A minibinder for an actinomycete transcriptional regulator

The surface this binder covers is a set of largely hydrophobic strands, bordered by loops and helices that carry charged side chains. It belongs to a transcriptional regulator from Actinomycetes, and the binder is a three-helix protein of 65 residues. Nothing here has been measured: every structure and every change in binding is a model's prediction.

Target sequence: MALRGGTRFVVRFEDVFPAGCALVPESMGEVEDYDEKTGRRSPAKDKVTGQRVWQVRVMDLDPELGKRSRETTVKISADYQPVPPTGAPFEAVEFDGMTVTPYVSNNGRMAYSLRATGLRAPAGVTKKAAA

Starting binder: SPEEFIRLLEIVAQGGVEGVEILIEALRQLREALKAQGMSPEDARFVKIFDRYFKRRLREAKANQ

In silico complex, binder last:
Amino acid sequence: MALRGGTRFVVRFEDVFPAGCALVPESMGEVEDYDEKTGRRSPAKDKVTGQRVWQVRVMDLDPELGKRSRETTVKISADYQPVPPTGAPFEAVEFDGMTVTPYVSNNGRMAYSLRATGLRAPAGVTKKAAA
Amino acid sequence: SPEEFIRLLEIVAQGGVEGVEILIEALRQLREALKAQGMSPEDARFVKIFDRYFKRRLREAKANQ
């Protein structure tokens, strides 16, 4: 079952990024499907939720990681493009609704996808003091 | 193997303490196999993520006994 991959395992943000993560500048974008027969591009859709898919790169802030292993991609399923809390370069963020999808790639190596339903300011950081 | 690990994960996803302990041992074996073939950065992240996930699941499963 599911040797094609695709099972999404619900995890906590802290299971993935126990030291937090920071957004890579200018990395947010919409994922599109490309039809080579027609040359058309269309928005990719999340096969589970039907929402549009966005992707962003983040730097894992775990001090035990080497520089090359820090950067990774998170896909976000949302109807509108996610907006970073402040817009500052490399701002710290957390992700809502995280899942991990393990699979075996075409070359036989272990692989996985990280997905979320949104992003937010880290706990203890408030955009408005008046809440 | 990668395929075997994924299959075990899907089979015992709802398991209790014993199921999670099986997954923890399977992850250990997978880590050793990945080290033997040269762990990529993504392999290292995978192992760390699932190690934390299983440890959390084990704590939760024991609390529900």
């Amino acid at each position: 079952m599911a040797l094609r991959g695709g099972t999404r395992f619900v995890v906590r943000f802290e299971d993935v990024f126990p030291a937090g993560c920071a957004l890579v500048p200018e990395s947010m974008g919409e994922v599109e499907d490309y039809d080579e027969k027609t040359g058309r591009r269309s928005p990719a859709k999340d096969k589970v939720t039907g929402q549009r898919v966005w992707q962003v790169r983040v730097m894992d802030l775990d001090p035990e990681l080497g520089k090359r292993s820090r950067e990774t991609t998170v896909k976000i399923s949302a109807d509108y493009q996610p907006v970073p809390p402040t817009g500052a370069p490399f701002e710290a963020v957390e992700f809502d609704g995280m899942t991990v999808t393990p699979y075996v790639s075409n070359n036989g190596r272990m692989a996985y996808s990280l997905r979320a339903t949104g992003l937010r300011a880290p706990a203890g950081v408030t955009k408005k003091a008046a809440a | 193997s990668p395929e075997e690990f994924i299959r075990l994960l899907e089979i015992v996803a709802q398991g209790g303490v014993e199921g999670v302990e099986i997954l923890i041992e399977a992850l250990r074996q997978l880590r050793e196999a990945l080290k033997a073939q040269g762990m990529s950065p993504e392999d290292a992240r995978f192992v760390k993520i699932f190690d934390r996930y299983f440890k959390r699941r084990l704590r939760e499963a024991k609390a529900n006994q």

Each step makes one or more swaps in the baseline, the best design so far.

Binder Asp43, in the third helix, only grazes target Met110. With glutamate in place of Asp43, which way would predicted binding move? Upward, most likely, and the swap joins the baseline. Glu43 rests against target Arg109 and Met110, forming a salt bridge with the first and a hydrogen bond to the backbone of the second. Its extra methylene probably supplies the reach.

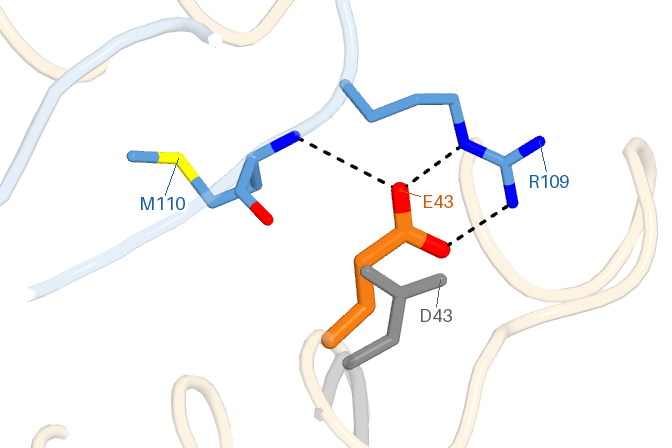
Glutamate (orange) in place of binder Asp43 (gray), with target Arg109 and Met110 in blue. Here and below, any dashes link polar atoms that lie close in one sampled model; some don't hold up in repeat predictions, and the text doesn't count them.

Binder Pro2 lies against target Val104 and Met110, while Ala13 brushes target Phe9. Should we expect tryptophan in place of Pro2 and phenylalanine in place of Ala13 to change binding? Yes, much for the worse, by prediction. Both rings keep the old partners and Trp2 adds target Arg109, but binder Glu43 loses several contacts. Crowding near Glu43 is plausible, though either swap could be responsible.

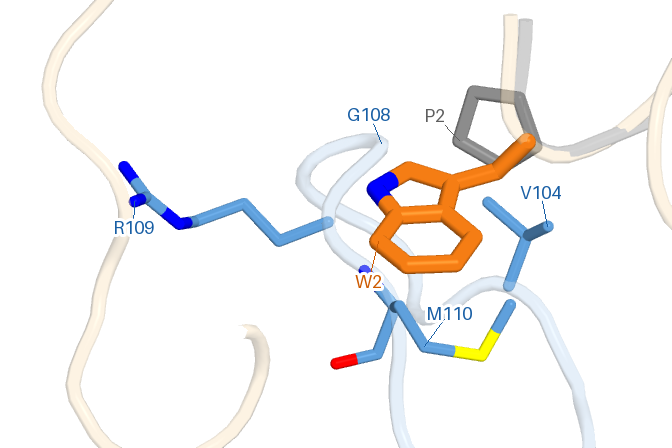
Tryptophan in place of binder Pro2, near target Val104, Arg109 and Met110.

Binder Glu10 has no lasting contact, Arg45 bonds to target Asp60 and Tyr112, and Tyr53 meets target Val11. Does a variant with tryptophan in place of both Glu10 and Arg45, and phenylalanine in place of Tyr53, bind more tightly? No, it is predicted to bind far less tightly. Trp10 reaches target Leu3, Phe53 keeps its partner, and Trp45 lies among target Phe17, Asp60, Leu65, Thr72 and Tyr112. Covering an acid with a bulky ring may be costly, but the swaps cannot be separated.

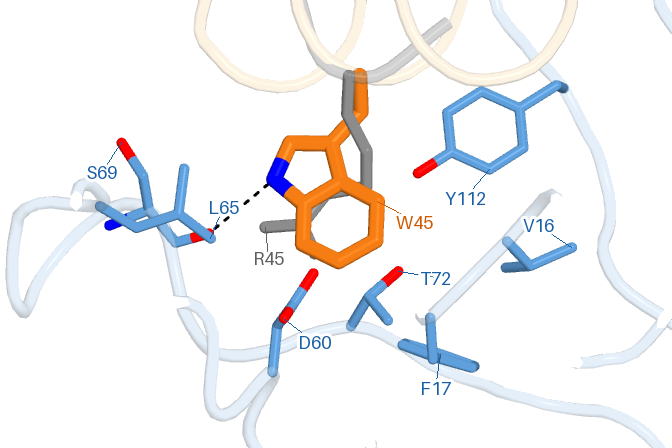
Tryptophan in place of binder Arg45, near target Phe17, Asp60 and Tyr112.

Binder Lys48 skims target Leu65. Is leucine in place of Lys48 favorable or unfavorable? Neither; it looks neutral in the model, so the baseline stands. Leucine makes the same glancing contact, probably too little for its hydrophobicity to pay.

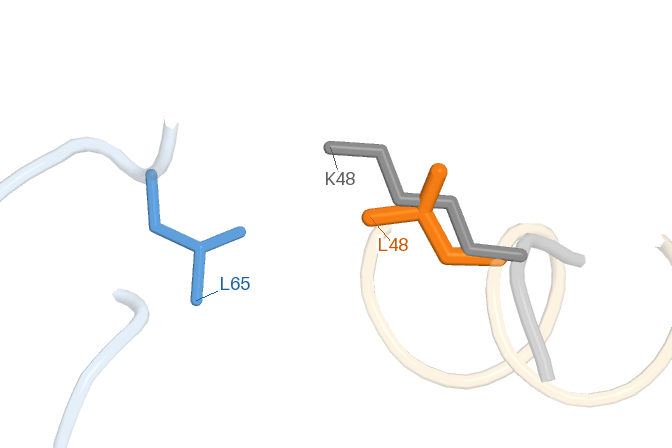
Leucine in place of binder Lys48, beside target Leu65.

Binder Phe46 sits on target Pro102, Met110 and Tyr112, and Ile49 on target Val16 and Tyr112. How would binding shift with proline in place of Phe46 and tryptophan in place of Ile49? It is predicted to weaken greatly. Trp49 adds target Val100 and Leu114, but Pro46 retains only Tyr112. Proline removes a broad aromatic surface and tends to disrupt helices, a likely cause, although the bulky tryptophan may contribute.

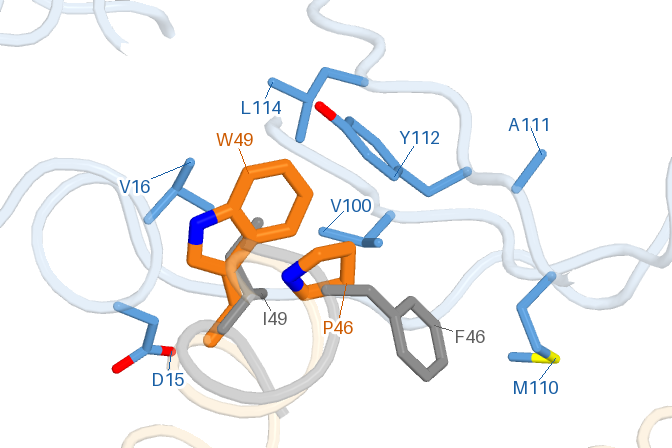
Proline and tryptophan in place of binder Phe46 and Ile49, near target Val16, Val100 and Tyr112.

Binder Pro2 touches target Val104 and Met110, while Glu43 and Arg45 pair with target Arg109 and Asp60. What is the effect of aspartate in place of Pro2, isoleucine in place of Glu43 and tyrosine in place of Arg45? Strongly negative, as computed. Asp2 and Ile43 touch target Met110 and Tyr45 hydrogen bonds to target Asp60, but both salt bridges vanish. Their loss may contribute, though no single swap can be blamed.

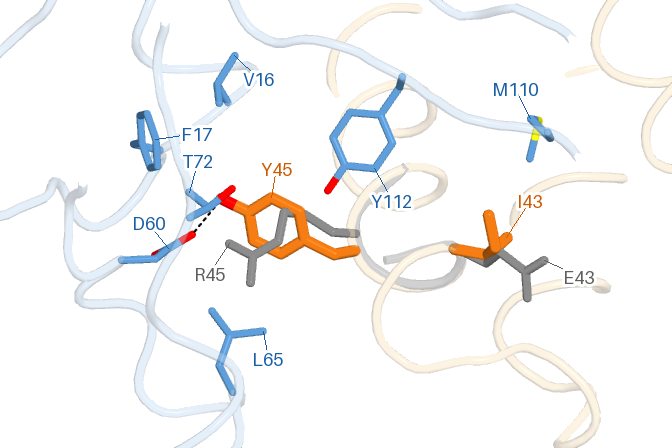
Isoleucine and tyrosine in place of binder Glu43 and Arg45, near target Asp60, Met110 and Tyr112.

Binder Arg56 forms a salt bridge with target Asp15 while lying close to the like-charged target Arg12. If the baseline takes asparagine in place of Arg56, where does predicted binding go? Probably nowhere, and the swap is not kept. Asn56 still touches Arg12. Losing an attraction and a repulsion together may balance out.

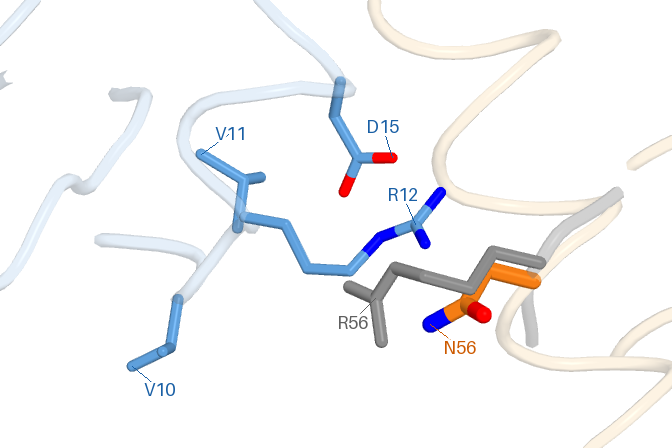
Asparagine in place of binder Arg56, near target Arg12 and Asp15.

Binder Leu30, in the second helix, just reaches target Met110. Would glycine in place of Leu30 leave binding intact or change it? The model expects a change for the worse. Gly30 has no lasting target contact, and binder Glu43 lets go of Met110. Glycine favors helices poorly and leaves a gap, so it may undermine support for the binding face.

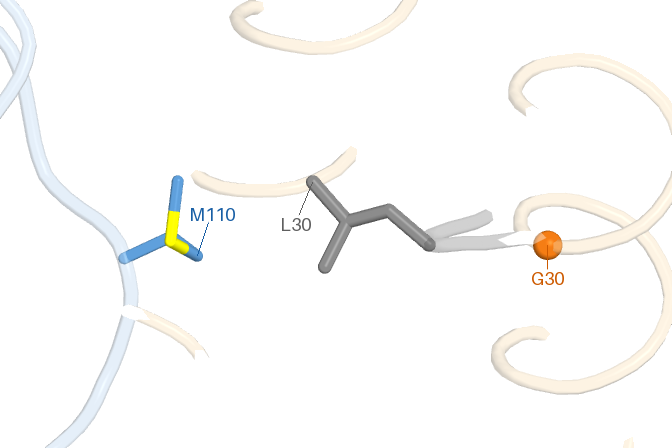
Glycine in place of binder Leu30, with target Met110.

Binder Gly38, in a loop, hydrogen bonds through its backbone to target Arg109. Does proline in place of Gly38 give tighter binding? No, predicted binding is weaker. The backbone bond survives, while binder Glu43 loses touch with target Met110. The loop may need a conformation that glycine adopts easily and proline resists.

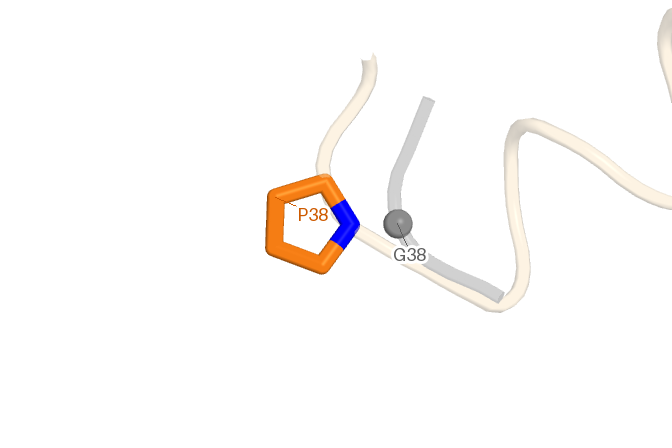
Proline in place of binder Gly38, with no target residue near enough to draw.

Binder Arg45 makes a salt bridge with target Asp60 and a hydrogen bond to target Tyr112. Is lysine in place of Arg45 favorable or unfavorable? Neither, by prediction, and arginine stays. Lys45 keeps the salt bridge and leans on target Leu65 and Tyr112, suggesting that the hydrogen bond is dispensable.

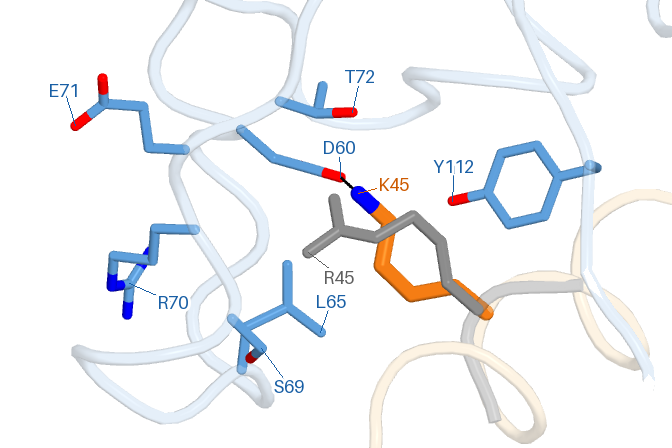
Lysine in place of binder Arg45, near target Asp60, Leu65 and Tyr112.

Binder Ala13 makes only faint contact with target Phe9. How would binding shift with leucine in place of Ala13? It is not expected to shift, and the baseline holds. Leu13 settles against the ring, but the added contact apparently brings little.

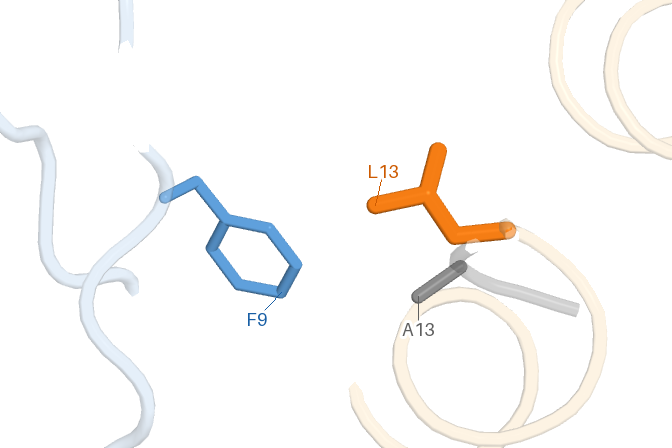
Leucine in place of binder Ala13, beside target Phe9.

Binder Ile6 nestles against target Pro102, Tyr103 and Met110. What is the predicted effect of lysine in place of Ile6? Negative. Lys6 touches target Tyr103 and Val104 but leaves Pro102 and Met110. A flexible, charged side chain probably suits this nonpolar patch less well than a branched hydrocarbon.

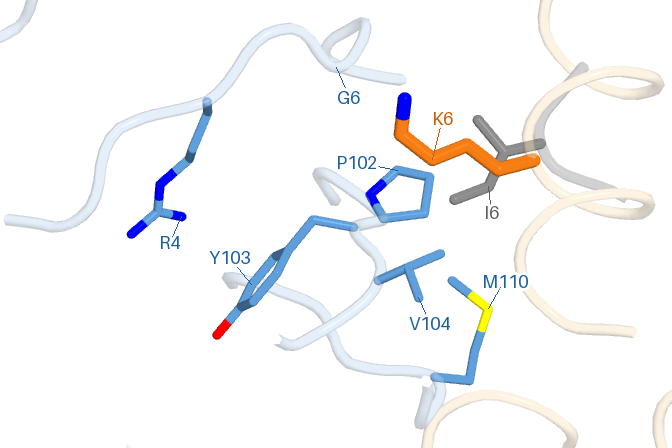
Lysine in place of binder Ile6, near target Pro102, Tyr103, Val104 and Met110.

Binder Ser40 brushes target Arg109, and Glu42 rests on target Ala111 and Tyr112. With tyrosine in place of Ser40 and arginine in place of Glu42, which way would predicted binding move? Sharply downward. Tyr40 lies against Arg109, Arg42 pairs with target Asp60, and the binder shifts position. Binder Gly38 and Glu43 lose contacts with Arg109, so the new interactions may come at the expense of the original fit.

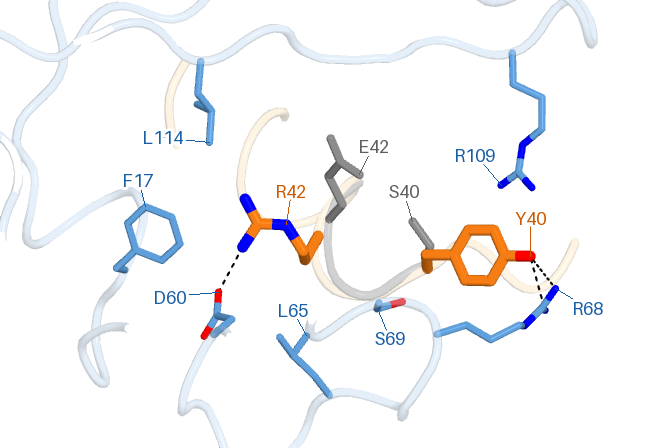
Tyrosine and arginine in place of binder Ser40 and Glu42, near target Asp60 and Arg109, with the old binder overlaid on the new pose.

Binder Met39 grazes target Arg109, Glu42 touches target Ala111 and Tyr112, and Arg45 pairs with target Asp60. Should we expect glutamate in place of Met39, phenylalanine in place of Glu42 and glutamine in place of Arg45 to change binding? No, they leave predicted binding about the same, and the baseline stands. Glu39 and Phe42 scarcely meet the target, while Gln45 keeps only Tyr112. The Asp60 salt bridge seems optional, though new contacts from the binder's first helix may compensate.

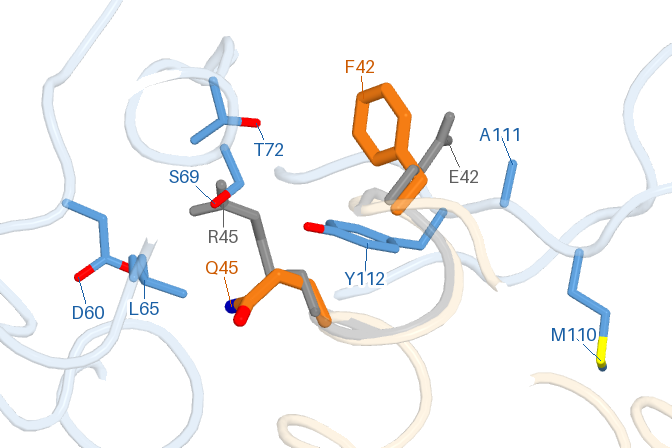
Phenylalanine and glutamine in place of binder Glu42 and Arg45, near target Asp60, Ala111 and Tyr112.

Binder Glu3 touches target Val104, and Arg45 bonds to target Asp60 and Tyr112. Does a variant with arginine in place of Glu3 and glutamine in place of Arg45 bind more tightly? Yes, by prediction, and both swaps enter the baseline. Arg3 still touches Val104, and Gln45 rests on Tyr112 without the salt bridge. These contacts do not explain the gain, and neither swap is tested alone.

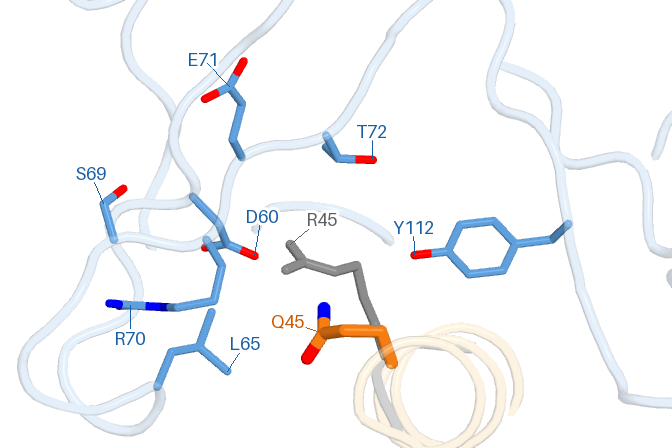
Glutamine in place of binder Arg45, near target Asp60 and Tyr112.

Binder Leu23 and Pro41 have no lasting target contact, while Tyr53 meets target Val11. Taken together, are valine in place of Leu23, glutamate in place of Pro41 and phenylalanine in place of Tyr53 favorable or unfavorable? Favorable, as modelled, and all three are kept. Val23 stays off the interface, Glu41 hydrogen bonds to target Ser69, and Phe53 touches target Phe9 as well as Val11. Either new contact could help. Binder Glu43 loses its hold on target Met110 here too, so that loss alone is unlikely to explain the earlier setbacks.

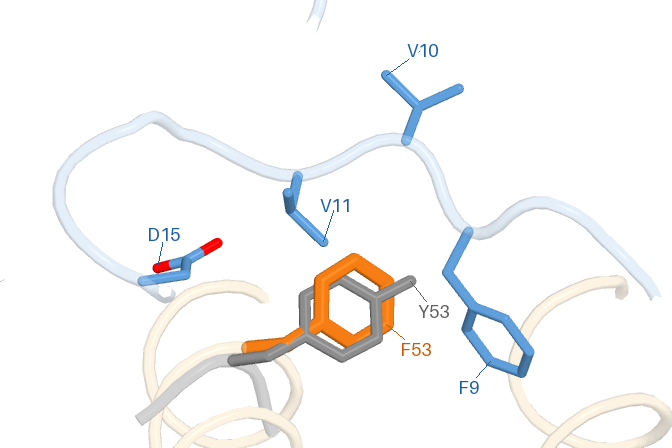
Phenylalanine in place of binder Tyr53, near target Phe9 and Val11.

This design is the best overall and is predicted to bind far better than the start. It carries Arg3, Val23, Glu41, Glu43, Gln45 and Phe53.

Final binder: SPREFIRLLEIVAQGGVEGVEIVIEALRQLREALKAQGMSEEEAQFVKIFDRFFKRRLREAKANQ

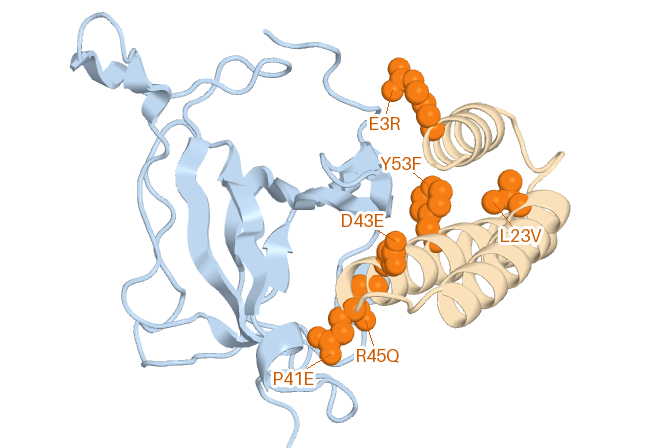
The final complex, with the target pale blue, the binder pale orange and the changed side chains as orange spheres.

The predictions favor a hydrophobic center: branched side chains at binder positions 6 and 49 and aromatic rings at 46, 50 and 53, together covering target Phe9, Val11, Val16, Val100, Pro102, Met110 and Tyr112. Around it they favor glutamate at 43 facing target Arg109, the only gain traced to a single swap. Glutamate at 41 near target Ser69, arginine at 3 and glutamine at 45 are supported only in combination. Position 45 accepts flexible polar side chains and need not be charged, while positions 13, 48 and 56 tolerate the single swaps tried.

The predictions argue against lysine at binder position 6, glycine at 30 and proline at 38. With less certainty, since these come with other swaps, they also discourage proline at 46, arginine at 42 and large aromatic rings at 2 or 45.